# Fitting a minibinder to an Orientia transcription regulator

The surface this binder covers takes in the target's N-terminal segment and the helix that follows it, a nearby loop and helix bearing a tyrosine, and a later helix that presents a tryptophan. The target is the iron-sulfur cluster assembly transcription regulation factor from Orientia, and the binder is a 73-residue miniprotein that meets it with two helices.

Target sequence: MILTTKSKYAVMGVLDIASRESSKPAKLFEIAKRQNIALNYLEQLFNKLKNKGIVKSVKGPNGGYLLSCDIKKTTINDIIFAVEEKIQITRCNNSKGCLALNIRCTAHYLWEELEYKIKHYFSEISLDDIISGKVKSQALRARSLRLN

Starting binder sequence: HHHHHDRLEMRRLVAAFLYKYQLMQREMEILGKEGDGDGMMEVDDRIYREYEKFMRGMEAVVERMEKKKKKNN

Predicted complex (target, then binder):
């Protein structure tokens, strides 16, 4: 799993909607301006988010996007997978080779452990955790890892 | 112990990728302010290619380390 710019901007776009006090649909153009994202790039991300049920579109001149997910249950990992869907850390690309039986290259284990740690971290962070200020103490988490 | 050079090479590969990633992130911010979505998509493709290059480099190092361990296993 790669933390690409798609993941970053998808999270920023969803949080832009989720942090608003308004119940009106958010226009992508306005999100794009607020977050400094090109509109057509954001449109691609929101199509993927819609297909995964994270957002829904509302048609018409007063339309836009609304959340269609439970912010207490929807995690950052859910958003990342919605837009990155097929980035596998293990890139053996060996359609023939080391797959004879239980053969794994040593690098597979390294990437598997990293992928697990990243997925685990993001699977424990909901949209509500961010909006309510829990994640503002990421500096404390980084210090805790350093103290190990 | 014999893995000192291999571990240093892995650290170098990580540092180089993270540096390039940081530059591409800054490029994305500029393109986003300019509204250049085609440019943003091109940078995404470059990030993916640099990641694959990084992964292949790391896999090569790990393969060398594994060959050295054959004697011990």
């Amino acid at each position: 799993m790669i933390l690409t710019t798609k993941s970053k901007y998808a999270v920023m776009g969803v949080l832009d909607i989720a942090s608003r006090e308004s119940s009106k649909p958010a226009k992508l153009f306005e999100i794009a301006k607020r977050q400094n994202i090109a509109l057509n790039y954001l449109e691609q991300l929101f199509n993927k988010l819609k297909n995964k049920g994270i957002v829904k579109s509302v048609k018409g001149p007063n339309g836009g996007y609304l959340l269609s997910c439970d912010i207490k249950k929807t995690t950052i990992n859910d958003i990342i997978f919605a837009v990155e869907e097929k980035i596998q850390i293990t890139r053996c690309n060996n359609s023939k080779g080391c797959l004879a039986l239980n053969i794994r290259c040593t690098a597979h284990y390294l990437w598997e452990e990293l992928e697990y740690k990243i997925k685990h971290y993001f699977s424990e962070i909901s949209l509500d955790d961010i909006i309510s200020g829990k994640v503002k103490s990421q500096a404390l988490r980084a210090r805790s890892l350093r103290l190990n | 112990h014999h893995h000192h050079h291999d571990r240093l090479e892995m650290r170098r590969l990580v540092a180089a990728f993270l540096y390039k990633y940081q530059l591409m992130q800054r490029e994305m911010e500029i393109l986003g302010k300019e509204g250049d979505g085609d440019g943003m998509m091109e940078v995404d493709d470059r990030i993916y290619r640099e990641y694959e290059k990084f992964m292949r480099g790391m896999e090569a190092v790990v393969e060398r380390m594994e060959k050295k361990k054959k004697k011990n296993n």

All structures and binding outcomes here are computed predictions, not measurements. Each trial edits the best design so far, and residues belong to the binder unless identified as the target's.

## Trial 1

Is p.Gly35Leu + p.Glu59Val predicted to improve binding over the starting design?

Result: No, predicted binding declines. Beforehand, loop residue Gly35 grazes target Ala38, and Glu59 in helix 2 rests against target Ala107. The variant cannot be placed reliably, so its contacts offer no explanation. The starting design stays.

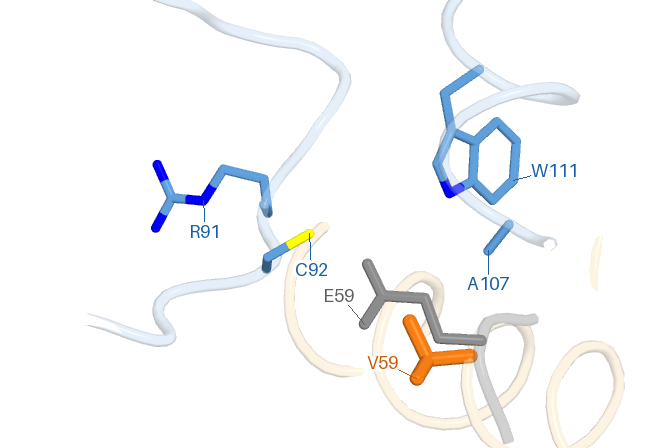
The p.Glu59Val edit, laid onto the earlier pose, near target Arg91, Ala107 and Trp111, with the old side chain gray, the new one orange and target residues blue. Only one of the repeated predictions is pictured each time, with dashes for its possible hydrogen bonds; the text goes by what most predictions agree on, which may be fewer bonds.

## Trial 2

Does p.Tyr51Trp make the modelled binder–target association less stable?

Result: No, the association is predicted to become more stable, and the edit is kept. Position 51 in helix 2 lies against target Ile2 with either side chain. The unchanged partner leaves the gain unexplained, though tryptophan's larger ring may bury more of this nonpolar surface.

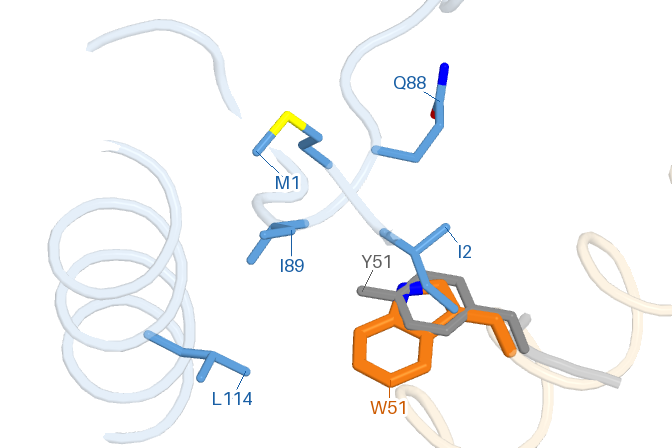
The p.Tyr51Trp edit beside target Met1, Ile2, Ile89 and Leu114.

## Trial 3

Is the p.Gly37Trp + p.Met40Gln variant worth pursuing for predicted binding?

Result: No, it is expected to bind far worse and is dropped. In helix 2, Gly37 skims target Ala38, Asn40 and Tyr41, while Met40 nestles against target Tyr9, Ala38 and Tyr41. No dependable complex emerges after editing. Tryptophan may crowd the site, or polar glutamine may suit the aromatic rings poorly.

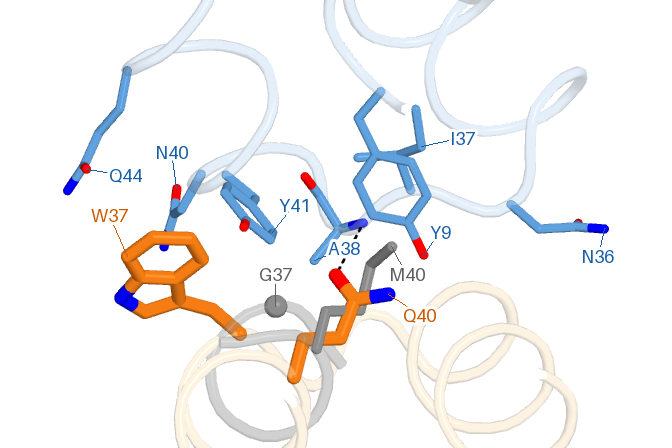
The p.Gly37Trp + p.Met40Gln edits with target Tyr9, Ala38, Asn40 and Tyr41.

## Trial 4

Is p.Met28Gly + p.Lys33Arg predicted to be an improvement on the best design so far?

Result: Yes, an improvement, and both helix 1 edits carry forward. Met28 lay against target Thr5, Tyr9 and Tyr41, whereas glycine only brushes target Tyr9. Arg33 leans on target Asn36, as lysine did. Meanwhile, Asp44 trades packing against target Tyr41 for packing against target Thr4 and Thr5, and gains a hydrogen bond to the latter's backbone. Removing bulk may let the binder settle more snugly, although neither edit is tested alone.

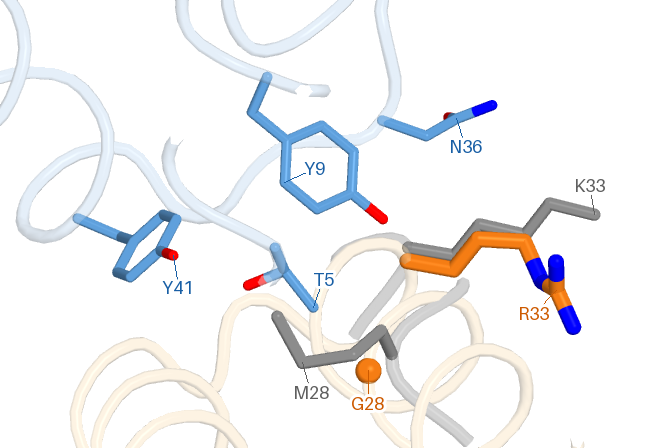
The p.Met28Gly + p.Lys33Arg edits with target Thr5, Tyr9, Asn36 and Tyr41.

## Trial 5

Compared with the best design so far, does p.Met55Phe + p.Glu59Met improve computed binding?

Result: No, computed binding declines, and neither edit is kept. In helix 2, position 55 shifts from target Arg91 and Trp111 to target Ile87 and Ile89. Met59 touches target Ala107 and Trp111 but lacks glutamate's salt bridge to target Arg91 and hydrogen bond to target Trp111. Glu52 also loses its bridge to that arginine. These polar losses may outweigh the contacts gained elsewhere.

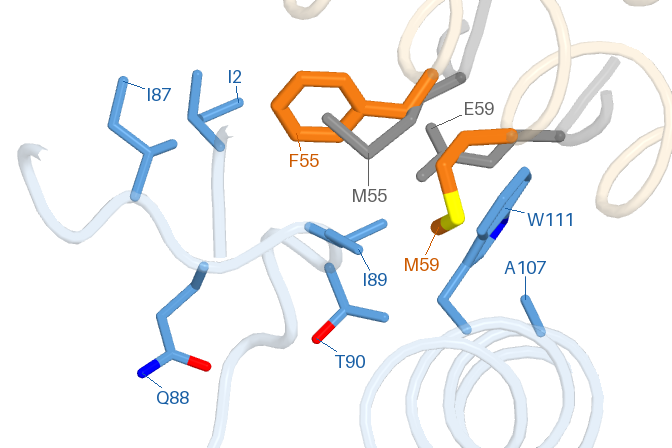
The p.Met55Phe + p.Glu59Met edits with target Ile87, Ile89, Ala107 and Trp111.

## Trial 6

Is p.Glu66Tyr + p.Lys70Asn expected to make the association less stable?

Result: No, predicted stability is about the same, and the edits are not adopted. Late in helix 2, Tyr66 keeps glutamate's contact with target Ile103 and adds target Asn102, but gives up a hydrogen bond to target Thr106. Lys70 scarcely reached target Leu101, and asparagine finds no lasting partner. Gains and losses may cancel at this edge.

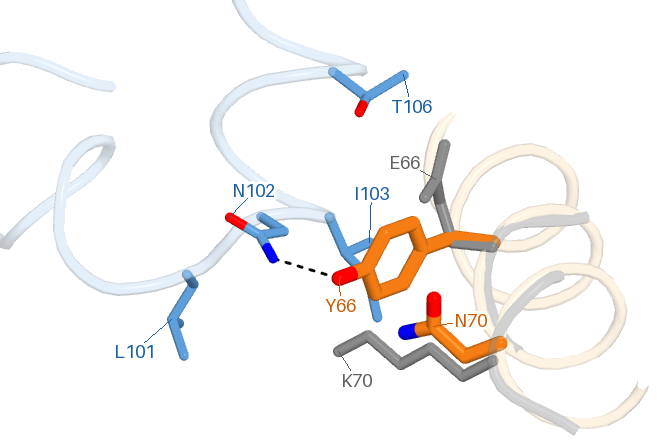
The p.Glu66Tyr + p.Lys70Asn edits near target Leu101, Asn102, Ile103 and Thr106.

## Trial 7

Do the predictions make p.Met41Ile + p.Asp44Asn + p.Arg56Val worth pursuing?

Result: No, predicted binding is far worse, so these helix 2 edits are discarded. Met41 rested on target Tyr41 and Gln44, Asp44 hydrogen-bonded to target Thr5 and Tyr41, and Arg56 sat beside the similarly charged target Arg91. The variant has no trustworthy placement. Asparagine replaces an acceptor oxygen with a donor group, which could disrupt Asp44's network, but the other edits may contribute.

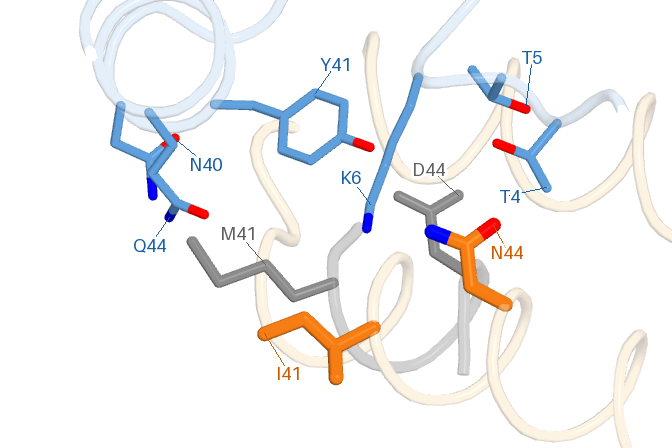
The p.Met41Ile + p.Asp44Asn edits with target Thr4, Thr5, Tyr41 and Gln44.

## Trial 8

Does p.Met40Val + p.Ile47Leu represent a predicted advance on the best design so far?

Result: No, it is a large step backward and is set aside. Met40 had reached target Tyr9, Ala38 and Tyr41, and Ile47, further along helix 2, touched target Thr4. How the variant would sit is uncertain. Valine is shorter than methionine and less favorable in helices, a plausible cause that cannot be separated from the leucine edit.

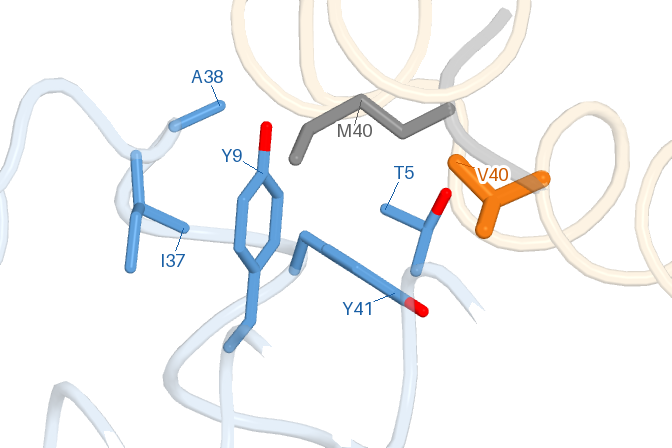
The p.Met40Val edit facing target Tyr9, Ile37, Ala38 and Tyr41.

## Trial 9

Does the p.Glu52Ile + p.Glu63Ser version have improved modelled binding?

Result: No, modelled binding declines, so both helix 2 glutamates stay. Ile52 forfeits the salt bridge to target Arg91 and makes no steady contact instead. Ser63 only grazes target Ile103, against which glutamate packed. Either loss could matter, even though Arg56 no longer sits close to target Arg91's like charge.

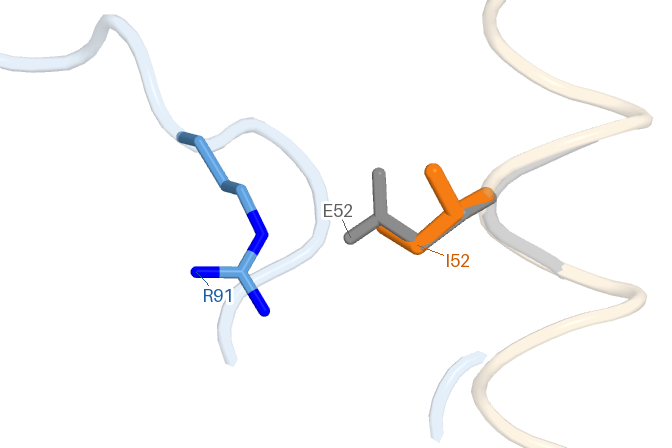
The p.Glu52Ile edit beside target Arg91.

## Trial 10

Does p.Trp51Met + p.Glu59Asp + p.Val62Glu destabilize the predicted association?

Result: Yes, it is predicted to be far less stable, and the edits are rejected. By now Trp51 contacts target Met1, Ile2, Ile89, Trp111 and Leu114. Glu59 engages target Arg91 and Trp111, and Val62 covers target Ala107. With no credible pose for the variant, losing the broad ring, shortening the acid and putting charge against alanine all remain possible causes.

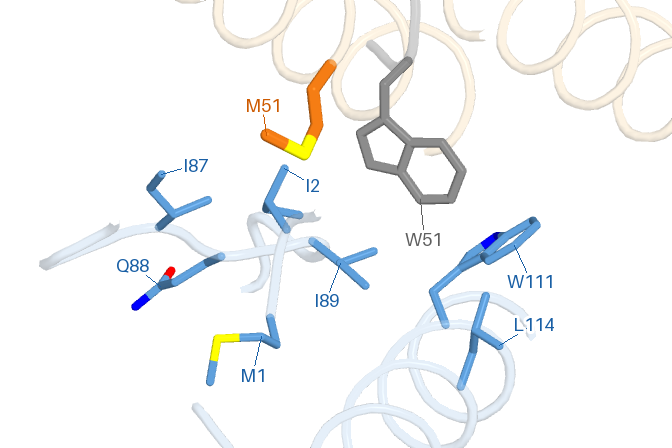
The p.Trp51Met edit among target Met1, Ile2, Ile89, Trp111 and Leu114.

## Trial 11

Is p.Trp51Glu + p.Met58Leu worth taking further on computed binding?

Result: No, it is computed to bind far worse and is left behind. Of tryptophan's nonpolar partners, Glu51 retains only target Ile2, and it brings negative charge near target Glu115. Leu58 preserves methionine's contact with target Trp111 and adds target Ala107. Lost packing and repulsion at position 51 therefore seem the likelier explanation.

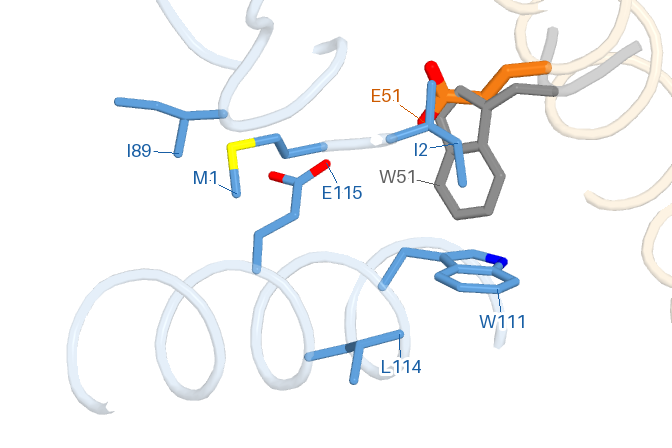
The p.Trp51Glu edit with target Ile2, Trp111, Leu114 and Glu115.

## Trial 12

Is p.Gln25Met + p.Gly32Ser + p.Met55Arg predicted to improve on the best design so far?

Result: Yes, an improvement, and all three edits are kept. In helix 1, Met25 exchanges glutamine's hydrogen bond to target Lys8 for packing against target Thr4 and Thr5. Gly32 hardly met the target loop, whereas serine hydrogen-bonds to the backbone of target Asn36 and Ala38 and touches target Tyr9. Arg55 keeps methionine's contact with target Trp111 but not with target Arg91. The new helix 1 contacts may outweigh losses such as Glu29's salt bridge to target Lys8, though no edit earns sole credit.

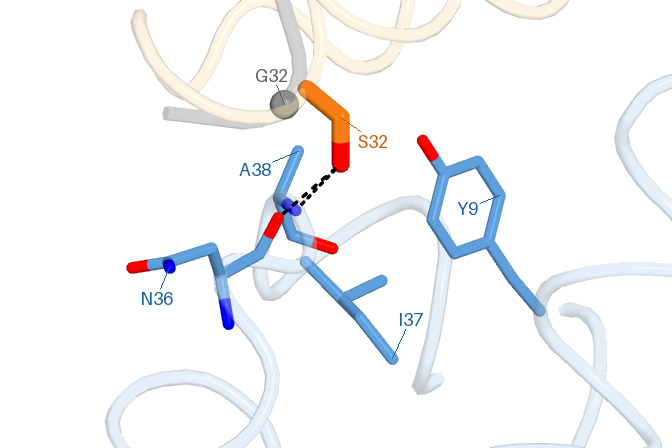
The p.Gly32Ser edit beside target Tyr9, Asn36, Ile37 and Ala38.

## Trial 13

Against the best design so far, does p.Arg55Lys + p.Val62Ile improve predicted binding?

Result: Yes, predicted binding improves, and both edits carry forward. Lys55 lies against target Trp111, as arginine did. Ile62, a carbon larger than valine, reaches target Thr106 as well as Ala107. Elsewhere, Glu29 regains its bridge to target Lys8, and Trp51 regains contact with target Leu114. Fuller packing may explain the pair's benefit.

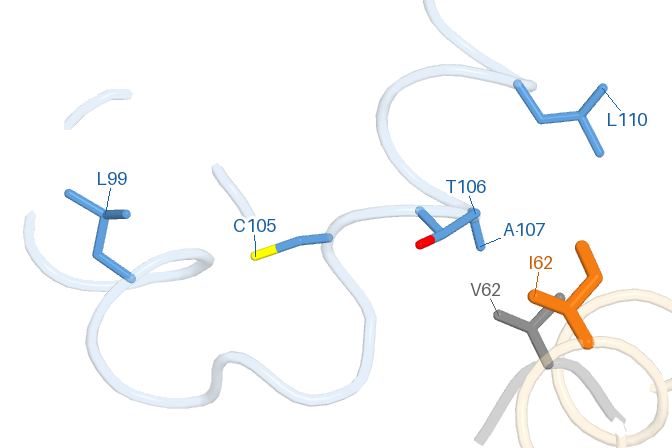
The p.Val62Ile edit near target Thr106, Ala107 and Leu110.

## Trial 14

Does p.Gly28Leu + p.Glu66Thr make the modelled complex less stable?

Result: Yes, modelled stability falls sharply, and the pair is dropped. Leu28 presses on target Thr5 and Thr66 on target Ile103, where their predecessors made only glancing contact. However, Phe17 loses target Ile2, Met25 loses target Thr4, and Glu29 loses its salt bridge. These losses all lie along helix 1, suggesting that leucine wedges it away from the target.

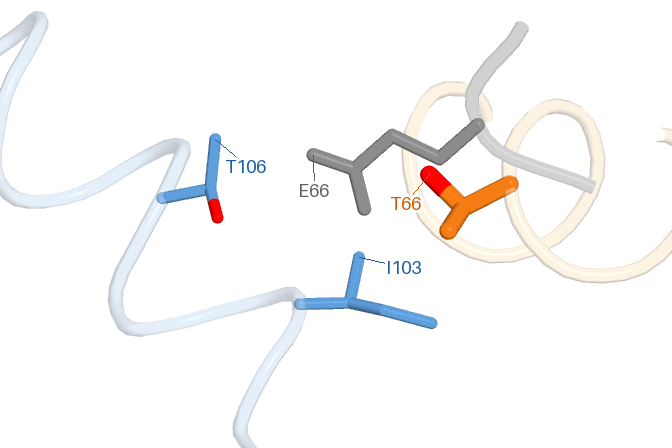
The p.Glu66Thr edit with target Ile103 and Thr106.

## Trial 15

Is the p.Glu29Asp + p.Glu59Ser variant worth pursuing?

Result: Not for binding, which is predicted to be essentially unchanged, so the glutamates stay. Asp29 maintains the salt bridge to target Lys8 and adds a hydrogen bond to target Tyr9. Ser59 loses packing against target Ala107 and Trp111 but still hydrogen-bonds to that tryptophan. Preserving these polar links may be why shorter side chains are tolerated.

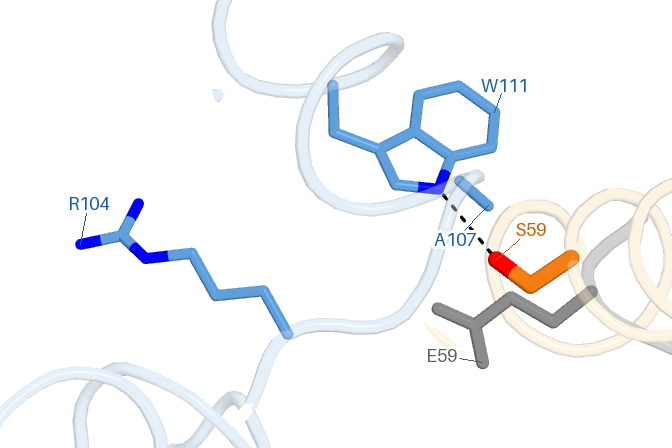
The p.Glu59Ser edit near target Arg104, Ala107 and Trp111.

## Trial 16

Is p.Gly28Leu + p.Asp36Asn a predicted improvement on the best design so far?

Result: No, it is a large step backward and is not kept. Gly28 lightly touched target Thr5 and Tyr9, and loop residue Asp36 skimmed target Ala38. The variant yields no reliable arrangement. Leu28 is shared with trial 14, which strengthens the suspicion of crowding without isolating it.

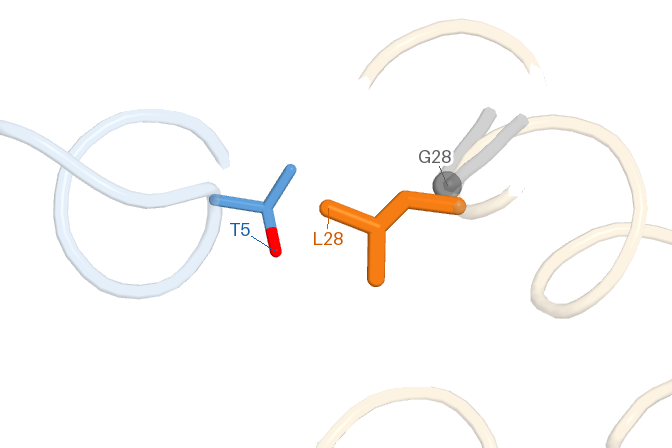
The p.Gly28Leu edit beside target Thr5.

## The best design overall

The design from trial 13 is predicted to bind far better than the start, with a confidently modelled interface. It carries p.Gln25Met + p.Met28Gly + p.Gly32Ser + p.Lys33Arg + p.Tyr51Trp + p.Met55Lys + p.Val62Ile.

Final binder sequence: HHHHHDRLEMRRLVAAFLYKYQLMMREGEILSREGDGDGMMEVDDRIYREWEKFKRGMEAVIERMEKKKKKNN

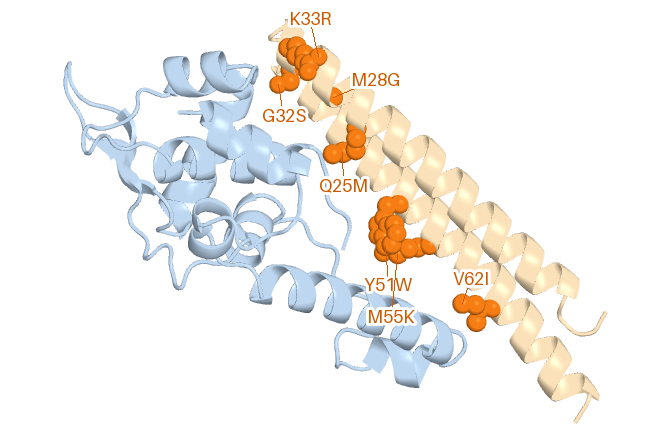
The whole final complex, with the target pale blue, the binder pale orange and side chains that differ from the start as orange spheres.

## What this target wants from a binder

The predictions favor a broad aromatic side chain at position 51, spanning target Met1, Ile2, Trp111 and Leu114. Tryptophan there is the only edit tested alone, so the other preferences are more tentative. Phe17, Tyr21, Met25, Ile47 and Tyr48 cover the target's N-terminal stretch, while Phe54, Lys55 and Met58 pack around target Trp111. Methionine appears to suit position 40, against the target's tyrosines, and isoleucine position 62.

The favored polar contacts are aspartate at 44 for target Thr4, Thr5 and Tyr41, serine at 32 for the target loop's backbone, an acid at 29 for target Lys8, and glutamate or serine at 59 for target Trp111.

The predictions disfavor variants with bulk at 28 or 37, glutamine or valine at 40, asparagine at 44, nonpolar replacements at 52 or 59, negative charge at 62, or no aromatic ring at 51.